Client: A phenylalanine sits among the polar residues of a helix in my target, a nuclear transport factor 2 family protein from Alphaproteobacteria.

The target sequence: MLTRQDAMAFAQQWAANWKRLAIDTIVDHFAPEGEMRSPLATKLAGSSTIKGRDAIRTYWHAAYGGLSEPHLTLESAAWDGELQRLTVWWSAPLPGGPTRACEMMDFDADHQIVRSEAYYGAGS

My starting antibody Fv: VH: QVQLVQSGAEVKKPGASVKVSCKAFGYTRPFRYFHWVRQAPGQGLEWVGWINLDSGGTNYAQKFQGRVTMTRDTSISTAYMELSRLRSDDTAVYYCARSLGFQYSLDIWGQGTMVTVSS VL: DIQMTQSPSSVSASVGDRVTIACRASESIENGLNWYQQRPGKAPQLLIYAASYLHSGVPSRFSGSGSGTDFTLTINSLQPEDFATYYCQQFQYPPLTFGGGTKLEIK

Folding the sequences together gives this model.
Amino acid sequence: MLTRQDAMAFAQQWAANWKRLAIDTIVDHFAPEGEMRSPLATKLAGSSTIKGRDAIRTYWHAAYGGLSEPHLTLESAAWDGELQRLTVWWSAPLPGGPTRACEMMDFDADHQIVRSEAYYGAGS
Amino acid sequence: QVQLVQSGAEVKKPGASVKVSCKAFGYTRPFRYFHWVRQAPGQGLEWVGWINLDSGGTNYAQKFQGRVTMTRDTSISTAYMELSRLRSDDTAVYYCARSLGFQYSLDIWGQGTMVTVSS
Amino acid sequence: DIQMTQSPSSVSASVGDRVTIACRASESIENGLNWYQQRPGKAPQLLIYAASYLHSGVPSRFSGSGSGTDFTLTINSLQPEDFATYYCQQFQYPPLTFGGGTKLEIK
């Protein structure tokens, strides 16, 4: 079981890793059968849900492997210890304008992400 | 409790390779990361890299890219570091250490393996 | 790579003294810093993680503070077993990097 302290430290690391597009480091936090949901995945992967750590790795390298490092800012984080759920709010100046979004992550007893989901706000 | 036991001291000539092992005992849950850290005589600590025991994914310090290979055998709870094209300034104690948390805090260390490179 | 600078490189102190060791990162690492103690002839041991949290079993006379680029390890009421070298280590941005160490000598 993650503590609040561990979860808040992970939020900082999550943001740092995305700032540098450290995809393999991010993916290594997923359980082998973990799932990632994103509305952006439909076009490249044919589904908004990517099942399995290996598939997530492949998708993220395809989607982001050639991009410049984003100027991602971690705005806030919230932790629910009973659900083992971390939600991070972030912003970045992406193509198409400023983006505000959140990422919800559920952890298992081995401290791995079993489900993550990206929610994109109504524009800035 | 959890112990990390490393292979014995090695003496090598320049240009050779060395492979150091690190075996975990008393383990009650999967390790996430084994790290390798070296310390030259009278000097400070230098991170060499990590291997994720679950995925096999690695991350090496730039200085060692192309000369270091980290592997693992999960069936015997053992991590390996191989360093090639040795030179005299590779003489050091090589530690393995584990981390469980996202802070990459090295909470359990092996006893160290002295690698001496001399002509 | 993030460069970590420790100061002083060595310090002499008496049992009972308060000792402060500084660590500076070349760019902000937020709270992404660990502290280790290494006694002569031994492997390092984790003291403090994430800048300020004591590792299990570490005496309360040890404390860590700071964020961003400037960090401090403090030992209140120095004991004979605290004779050792102390290292900071950042974990926010791989490669993980250590400071150069601070050798604490007891008079």
């Amino acid at each position: 079981m993650l503590t609040r302290q561990d979860a808040m430290a992970f939020a900082q690391q999550w943001a740092a890793n995305w700032k540098r597009l450290a995809i393999d480091t991010i993916v290594d936090h997923f359980a082998p059968e973990g799932e990632m949901r994103s509305p952006l995945a439909t076009k490249l992967a044919g589904s908004s849900t990517i099942k399995g750590r290996d598939a997530i790795r492949t998708y993220w390298h395809a989607a982001y492997g050639g991009l410049s490092e984003p100027h991602l800012t971690l705005e806030s984080a919230a932790w629910d210890g009973e659900l083992q759920r971390l939600t991070v709010w972030w912003s970045a100046p992406l193509p198409g304008g400023p983006t505000r979004a959140c990422e919800m992550m559920d952890f298992d007893a081995d401290h791995q992400i079993v489900r993550s989901e990206a929610y994109y706000g109504a524009g800035s | 409790q959890v112990q990390l036991v490393q292979s014995g001291a090695e003496v090598k000539k320049p240009g050779a390779s060395v492979k150091v092992s690190c075996k975990a005992f008393g383990y009650t849950r999967p390790f996430r990361y084994f790290h390798w850290v070296r310390q030259a005589p009278g000097q400070g600590l230098e991170w060499v890299g990590w291997i994720n025991l679950d995925s096999g994914g690695t991350n090496y310090a730039q200085k060692f890219q192309g000369r270091v290979t980290m592997t693992r055998d999960t069936s015997i709870s053992t991590a390996y570091m191989e360093l090639s094209r040795l030179r005299s300034d590779d003489t050091a104690v090589y530690y393995c250490a584990r981390s469980l948390g996202f802070q990459y805090s090295l909470d359990i260390w092996g006893q160290g393996t002295m690698v001496t490179v001399s002509s | 790579d993030i460069q970590m600078t420790q100061s002083p490189s060595s310090v002499s102190a008496s049992v009972g003294d308060r000792v402060t060791i500084a660590c500076r990162a070349s760019e902000s690492i937020e709270n992404g810093l660990n502290w280790y103690q290494q006694r002569p002839g031994k492997a390092p041991q984790l003291l403090i993680y994430a800048a300020s949290y004591l590792h299990s079993g570490v005496p309360s006379r040890f404390s860590g503070s700071g964020s961003g680029t400037d960090f401090t390890l403090t030992i209140n009421s120095l004991q004979p077993e605290d004779f050792a070298t102390y290292y900071c280590q950042q974990f926010q941005y791989p490669p993980l990097t250590f400071g150069g160490g601070t050798k604490l000598e007891i008079k």

Consultant: That is F10. Target residues go unprefixed, while H: and L: mark the binder's heavy and light chains, each numbered sequentially. All structures and binding outcomes here are computed, not measured.

Client: The starting design has no reliable pose. Does H:Q103P/H:Y104S, in CDR-H3, bind better or worse?

Consultant: Better; predicted binding improves, making this the current lead. H:P103 grazes D6, and H:S104 makes no lasting contact. Proline may stiffen the loop, but neither replacement can be credited alone.

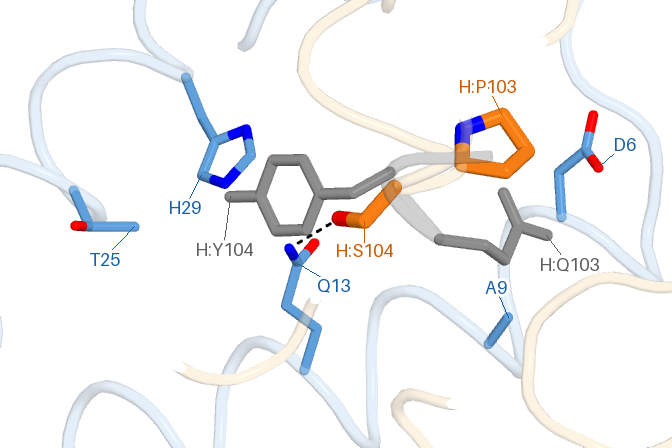
H:Q103P/H:Y104S near D6 and Q13, with old side chains gray, new ones orange and target residues blue. Here and below, any dashes link polar atoms that lie close in one sampled model; some don't hold up in repeat predictions, and the text doesn't count them.

Client: H:F102 rests against F10 and H29. Will H:F102H engage the target more strongly?

Consultant: No, less strongly in the prediction. Histidine touches T25 and H29 but leaves F10, which probably prefers a less polar partner.

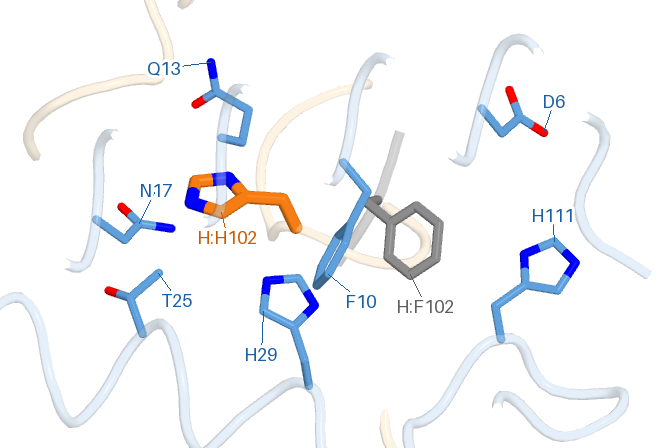
H:F102H beside F10, T25 and H29.

Client: Can I order H:F102E, at that same position, without losing binding?

Consultant: No, predicted binding drops sharply, and no reliable pose remains. Burying a charge beside F10 is probably costly.

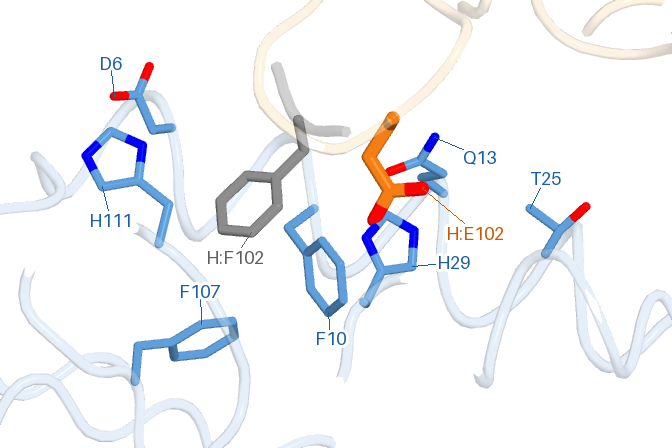
H:F102E overlaid on the earlier pose, near F10 and H29.

Client: And is H:F102I better or worse than the phenylalanine?

Consultant: Far better, as modelled, and it becomes the current lead. Isoleucine keeps F10 and H29, adds L2 and F107, and hydrogen-bonds through its backbone to H111. Elsewhere, L:E27 gains a salt bridge with R20. A compact, branched side chain seems to fit this hydrophobic pocket better than a ring.

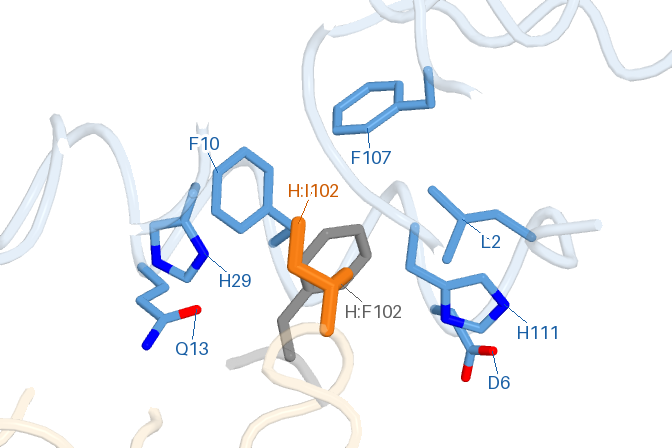
H:F102I among L2, F10, H29, F107 and H111.

Client: H:I102 occupies that pocket, and L:F91 in CDR-L3 brushes Q13. Will H:I102W/L:F91I bind more strongly?

Consultant: No, far less strongly, by prediction. Tryptophan touches F10, Q13 and H29 but loses L2, F107 and the H111 bond, while L:I91 still brushes Q13. Tryptophan may be too bulky, though its effect isn't isolated.

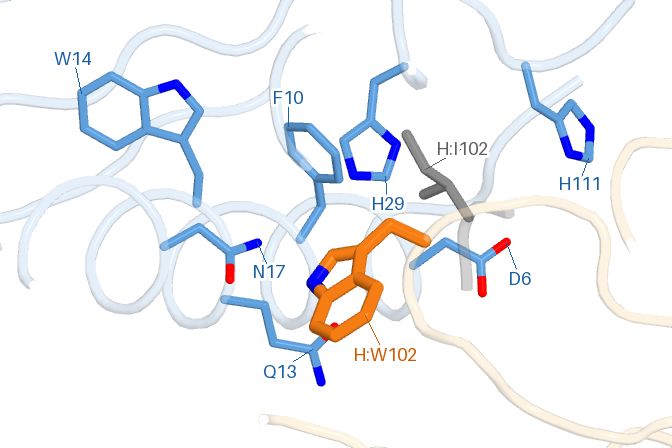
H:I102W beside F10, Q13 and H29.

Client: In the CDR1 loops, H:R32 lies against Q112, while L:E30 touches A16 and pairs with K19. Can I safely order H:R32Y/L:E30W?

Consultant: No, expect a large drop in binding, with no dependable pose. Trading charges for aromatic rings may suit these polar neighbours poorly, and tryptophan cannot keep the K19 salt bridge.

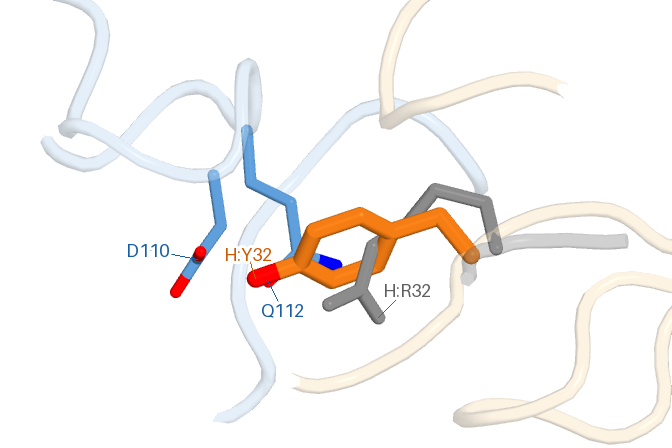
H:R32Y near D110 and Q112.

Client: L:N31 hydrogen-bonds to Q12; L:Y93 bonds to the A16 backbone and leans on R20. Is L:N31R/L:Y93A better or worse?

Consultant: Much worse in the model. Arginine touches Q12 without the hydrogen bond, alanine hardly reaches R20, and the L:E27 salt bridge disappears. Together they seem to unravel a polar network.

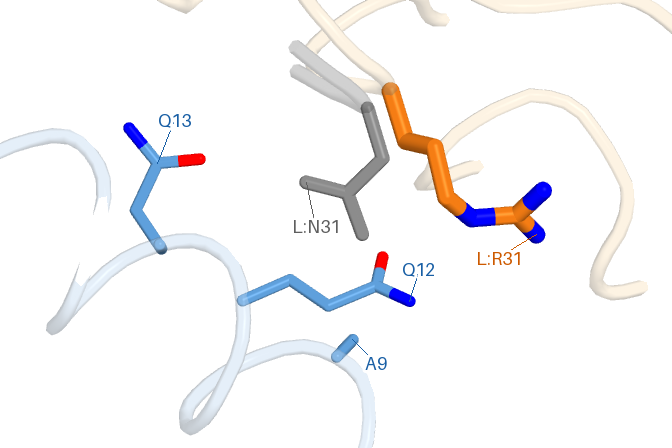
L:N31R beside A9, Q12 and Q13.

Client: L:Y53 in CDR-L2 covers Q5 and A9, and L:Q92 in CDR-L3 hydrogen-bonds to N17. Will L:Y53R/L:Q92M strengthen binding?

Consultant: No, predicted binding weakens. Arginine keeps only Q5, methionine trades N17 for Q13 and A16, and L:Y49 loses its bond to Q5. Losing the aromatic cover on this helix may contribute.

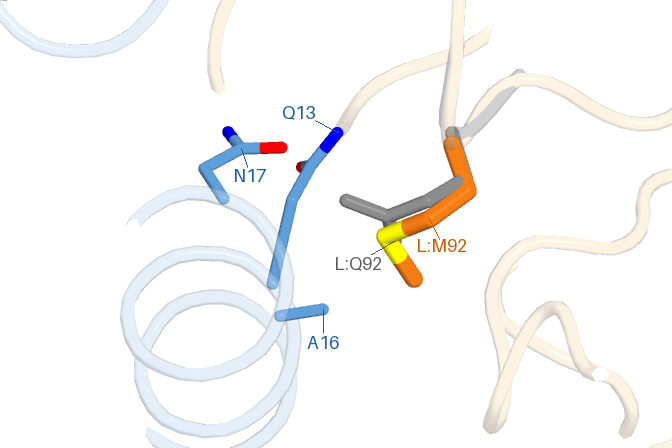
L:Q92M beside Q13, A16 and N17.

Client: H:F34 has no stable contact, H:D54 in CDR-H2 pairs with R53, and H:P103 now rests on D6. Can I order H:F34V/H:D54N/H:P103F without worry?

Consultant: No, modelled binding falls steeply. Valine stays out of contact, and asparagine loses the R53 salt bridge. Phenylalanine reaches D6, A9 and F10, but H:I102 loses its H111 bond. The extra packing apparently cannot offset the lost polar links.

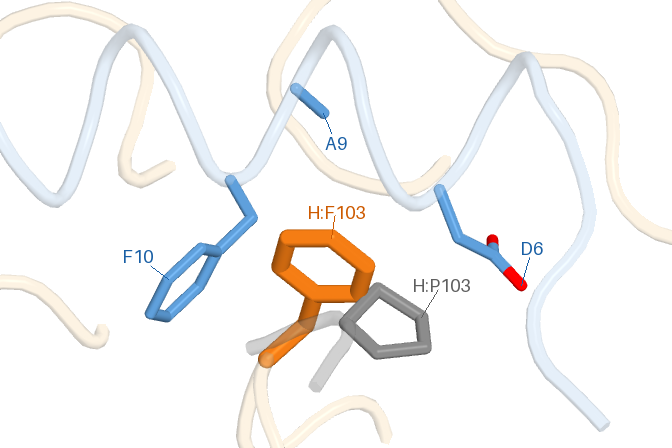
H:P103F beside D6, A9 and F10.

Client: H:R32 touches Q112, framework residue L:Y49 hydrogen-bonds to Q5 and D6, and the L:L54 backbone bonds to Q5. How does H:R32Y/L:Y49K/L:L54S compare?

Consultant: It is predicted to be far worse, with no trustworthy pose. Losing the L:Y49 bonds could matter. Both designs containing H:R32Y lose their pose, but neither isolates it.

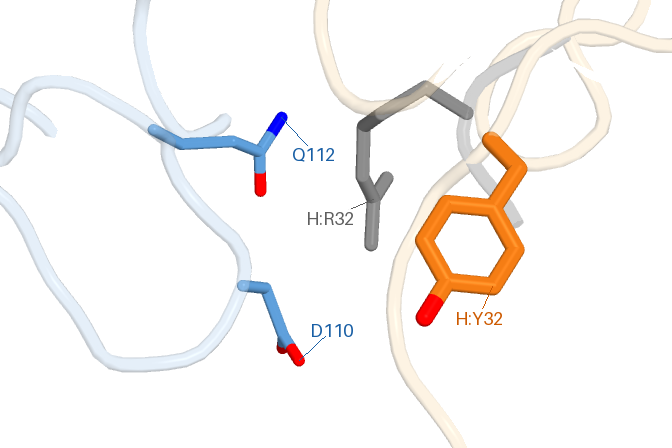
H:R32Y overlaid on the earlier pose, near D110 and Q112.

Client: H:I102 sits in the pocket, and H:S104 now hydrogen-bonds to Q13. Will restoring the original residues with H:I102F/H:S104Y tighten binding?

Consultant: No, computed binding is much weaker. Phenylalanine loses F107 and the H111 bond, and tyrosine touches Q13 without bonding. This fits the earlier preference for isoleucine, leaving serine's share uncertain.

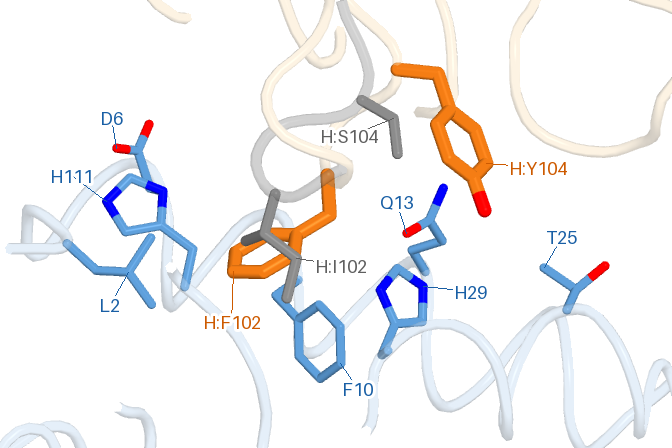
H:I102F/H:S104Y near F10, Q13 and H29.

Client: L:Q92 bonds to N17. Can I order L:Q92L without losing binding?

Consultant: Yes, binding is expected to hold steady, though the current lead stays unchanged. Leucine lies against Q13 and A16, perhaps compensating for the lost bond.

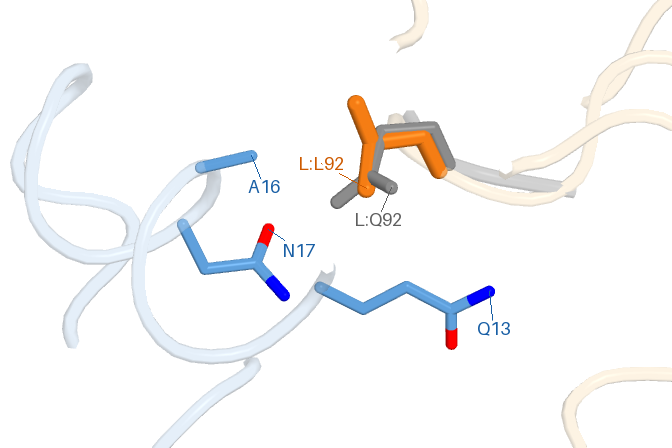
L:Q92L beside Q13, A16 and N17.

Client: H:F31 in CDR-H1 has no lasting contact, L:E30 meets A16 and K19, and L:Q92 bonds to N17. Is H:F31G/L:E30D/L:Q92L better or worse?

Consultant: Better in the prediction, so all three enter the current lead. Glycine makes no stable contact, and aspartate keeps A16 but loses the K19 salt bridge. Leucine covers Q13, A16 and N17, with a backbone bond to N17. H:Y33 gains a bond to the D28 backbone, and L:N31 one to Q13. Since L:Q92L alone changes little, the combination may let the loops settle differently.

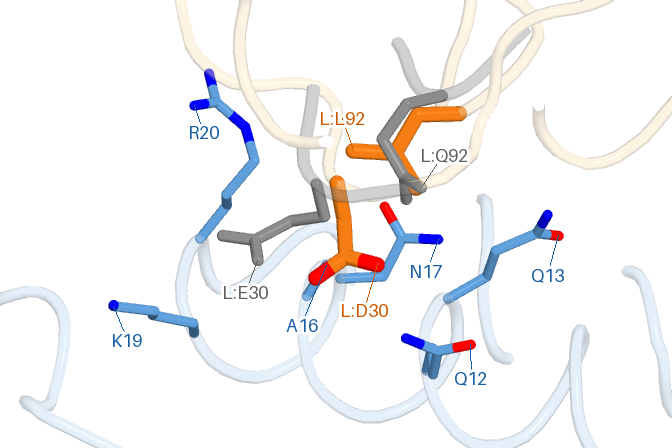
L:E30D/L:Q92L near Q13, A16, N17 and K19.

Client: H:L100 skims D110 and H111, H:P103 rests on D6, and L:S52 has no regular partner. Will H:L100N/H:P103T/L:S52K engage more strongly?

Consultant: No, far less strongly, as modelled. Asparagine and lysine make no lasting contact, and threonine only grazes D6. H:I102 loses H29 and its H111 bond, suggesting that CDR-H3 shifts.

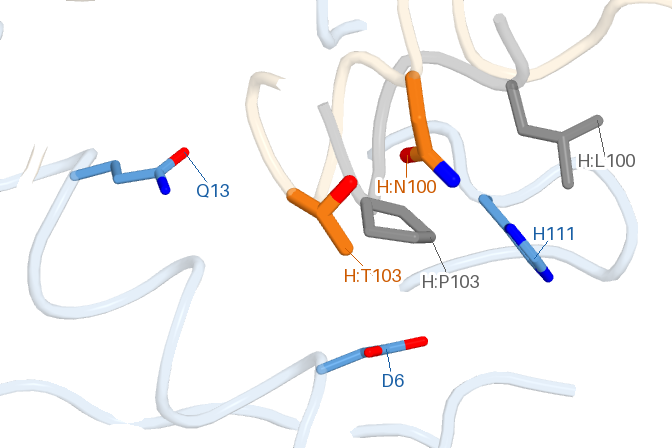
H:L100N/H:P103T near D6, Q13 and H111.

Client: Can I safely order H:P103T/L:I29V? The proline meets D6, while L:I29 has no stable contact.

Consultant: No, predicted binding drops heavily. Threonine skims D6 and A9, valine stays out of contact, and H:I102 suffers the same losses. Proline's rigid ring may be what positions its neighbour.

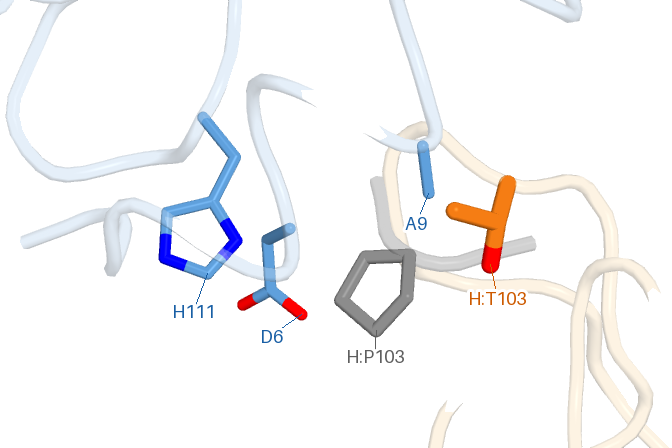
H:P103T near D6, A9 and H111.

Client: L:Y53 covers Q5 and A9. Is L:Y53F better or worse?

Consultant: Neither; predicted binding is about the same, and the current lead keeps tyrosine. Phenylalanine retains only Q5, so the hydroxyl and the A9 contact seem dispensable.

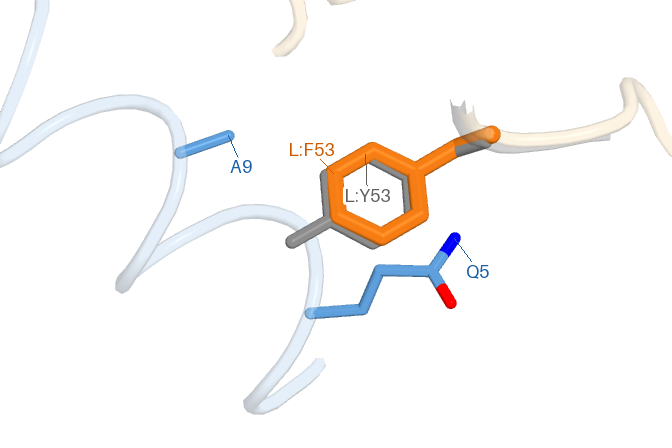
L:Y53F beside Q5 and A9.

Client: Will H:P103T/L:Y53F, changing those partners of D6, Q5 and A9 together, bind more strongly?

Consultant: No, far less strongly in the model. Phenylalanine keeps Q5, threonine merely brushes Q13, and H:I102 again loses H29 and its H111 bond. Because L:Y53F alone is neutral, this points to losing the proline.

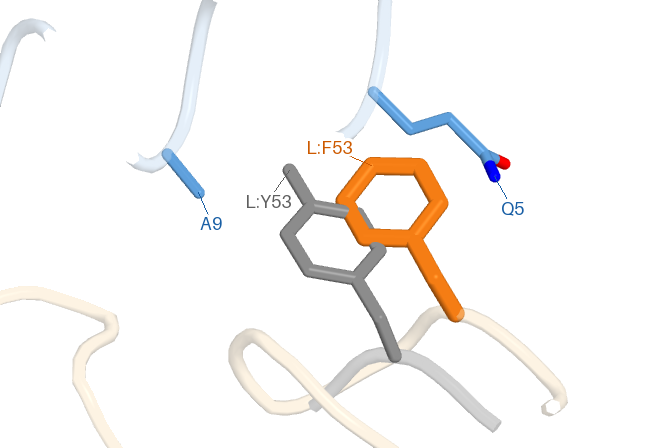
L:Y53F in the paired design, beside Q5 and A9.

Client: Which design is best overall?

Consultant: The current lead, H:F31G/H:F102I/H:Q103P/H:Y104S/L:E30D/L:Q92L. It has a confidently modelled interface and is predicted to bind far better than the start.

Its sequence: VH: QVQLVQSGAEVKKPGASVKVSCKAFGYTRPGRYFHWVRQAPGQGLEWVGWINLDSGGTNYAQKFQGRVTMTRDTSISTAYMELSRLRSDDTAVYYCARSLGIPSSLDIWGQGTMVTVSS VL: DIQMTQSPSSVSASVGDRVTIACRASESIDNGLNWYQQRPGKAPQLLIYAASYLHSGVPSRFSGSGSGTDFTLTINSLQPEDFATYYCQQFLYPPLTFGGGTKLEIK

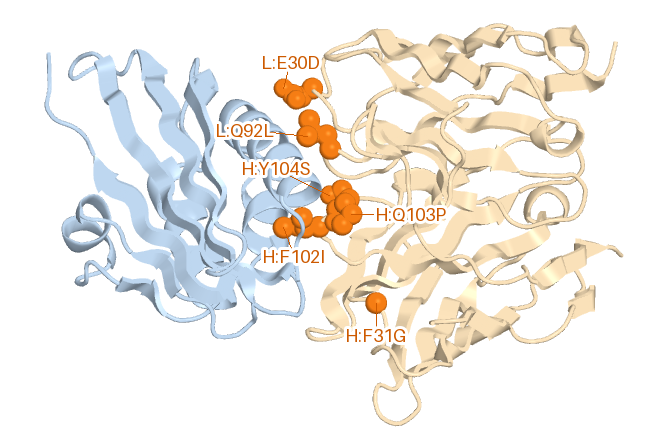
The final complex, with target pale blue, binder pale orange and changed side chains as orange spheres.

Client: What does this target want from a binder?

Consultant: The predictions favor a compact, branched hydrophobic residue, H:I102, among L2, F10, H29 and F107, with its backbone bonded to H111 and a rigid H:P103 alongside. Around it, the best design has salt bridges from H:R29 to D110, H:D54 to R53 and L:E27 to R20. L:N31, L:Y49 and L:Y93 supply hydrogen bonds along the helical surface, though these polar contacts aren't tested singly. L:92 accepts glutamine or leucine, and L:53 tyrosine or phenylalanine.

The predictions argue against rings or a negative charge at H:102, and against threonine at H:103. Combined replacements that strip several surrounding polar contacts generally fare badly, even when they add packing.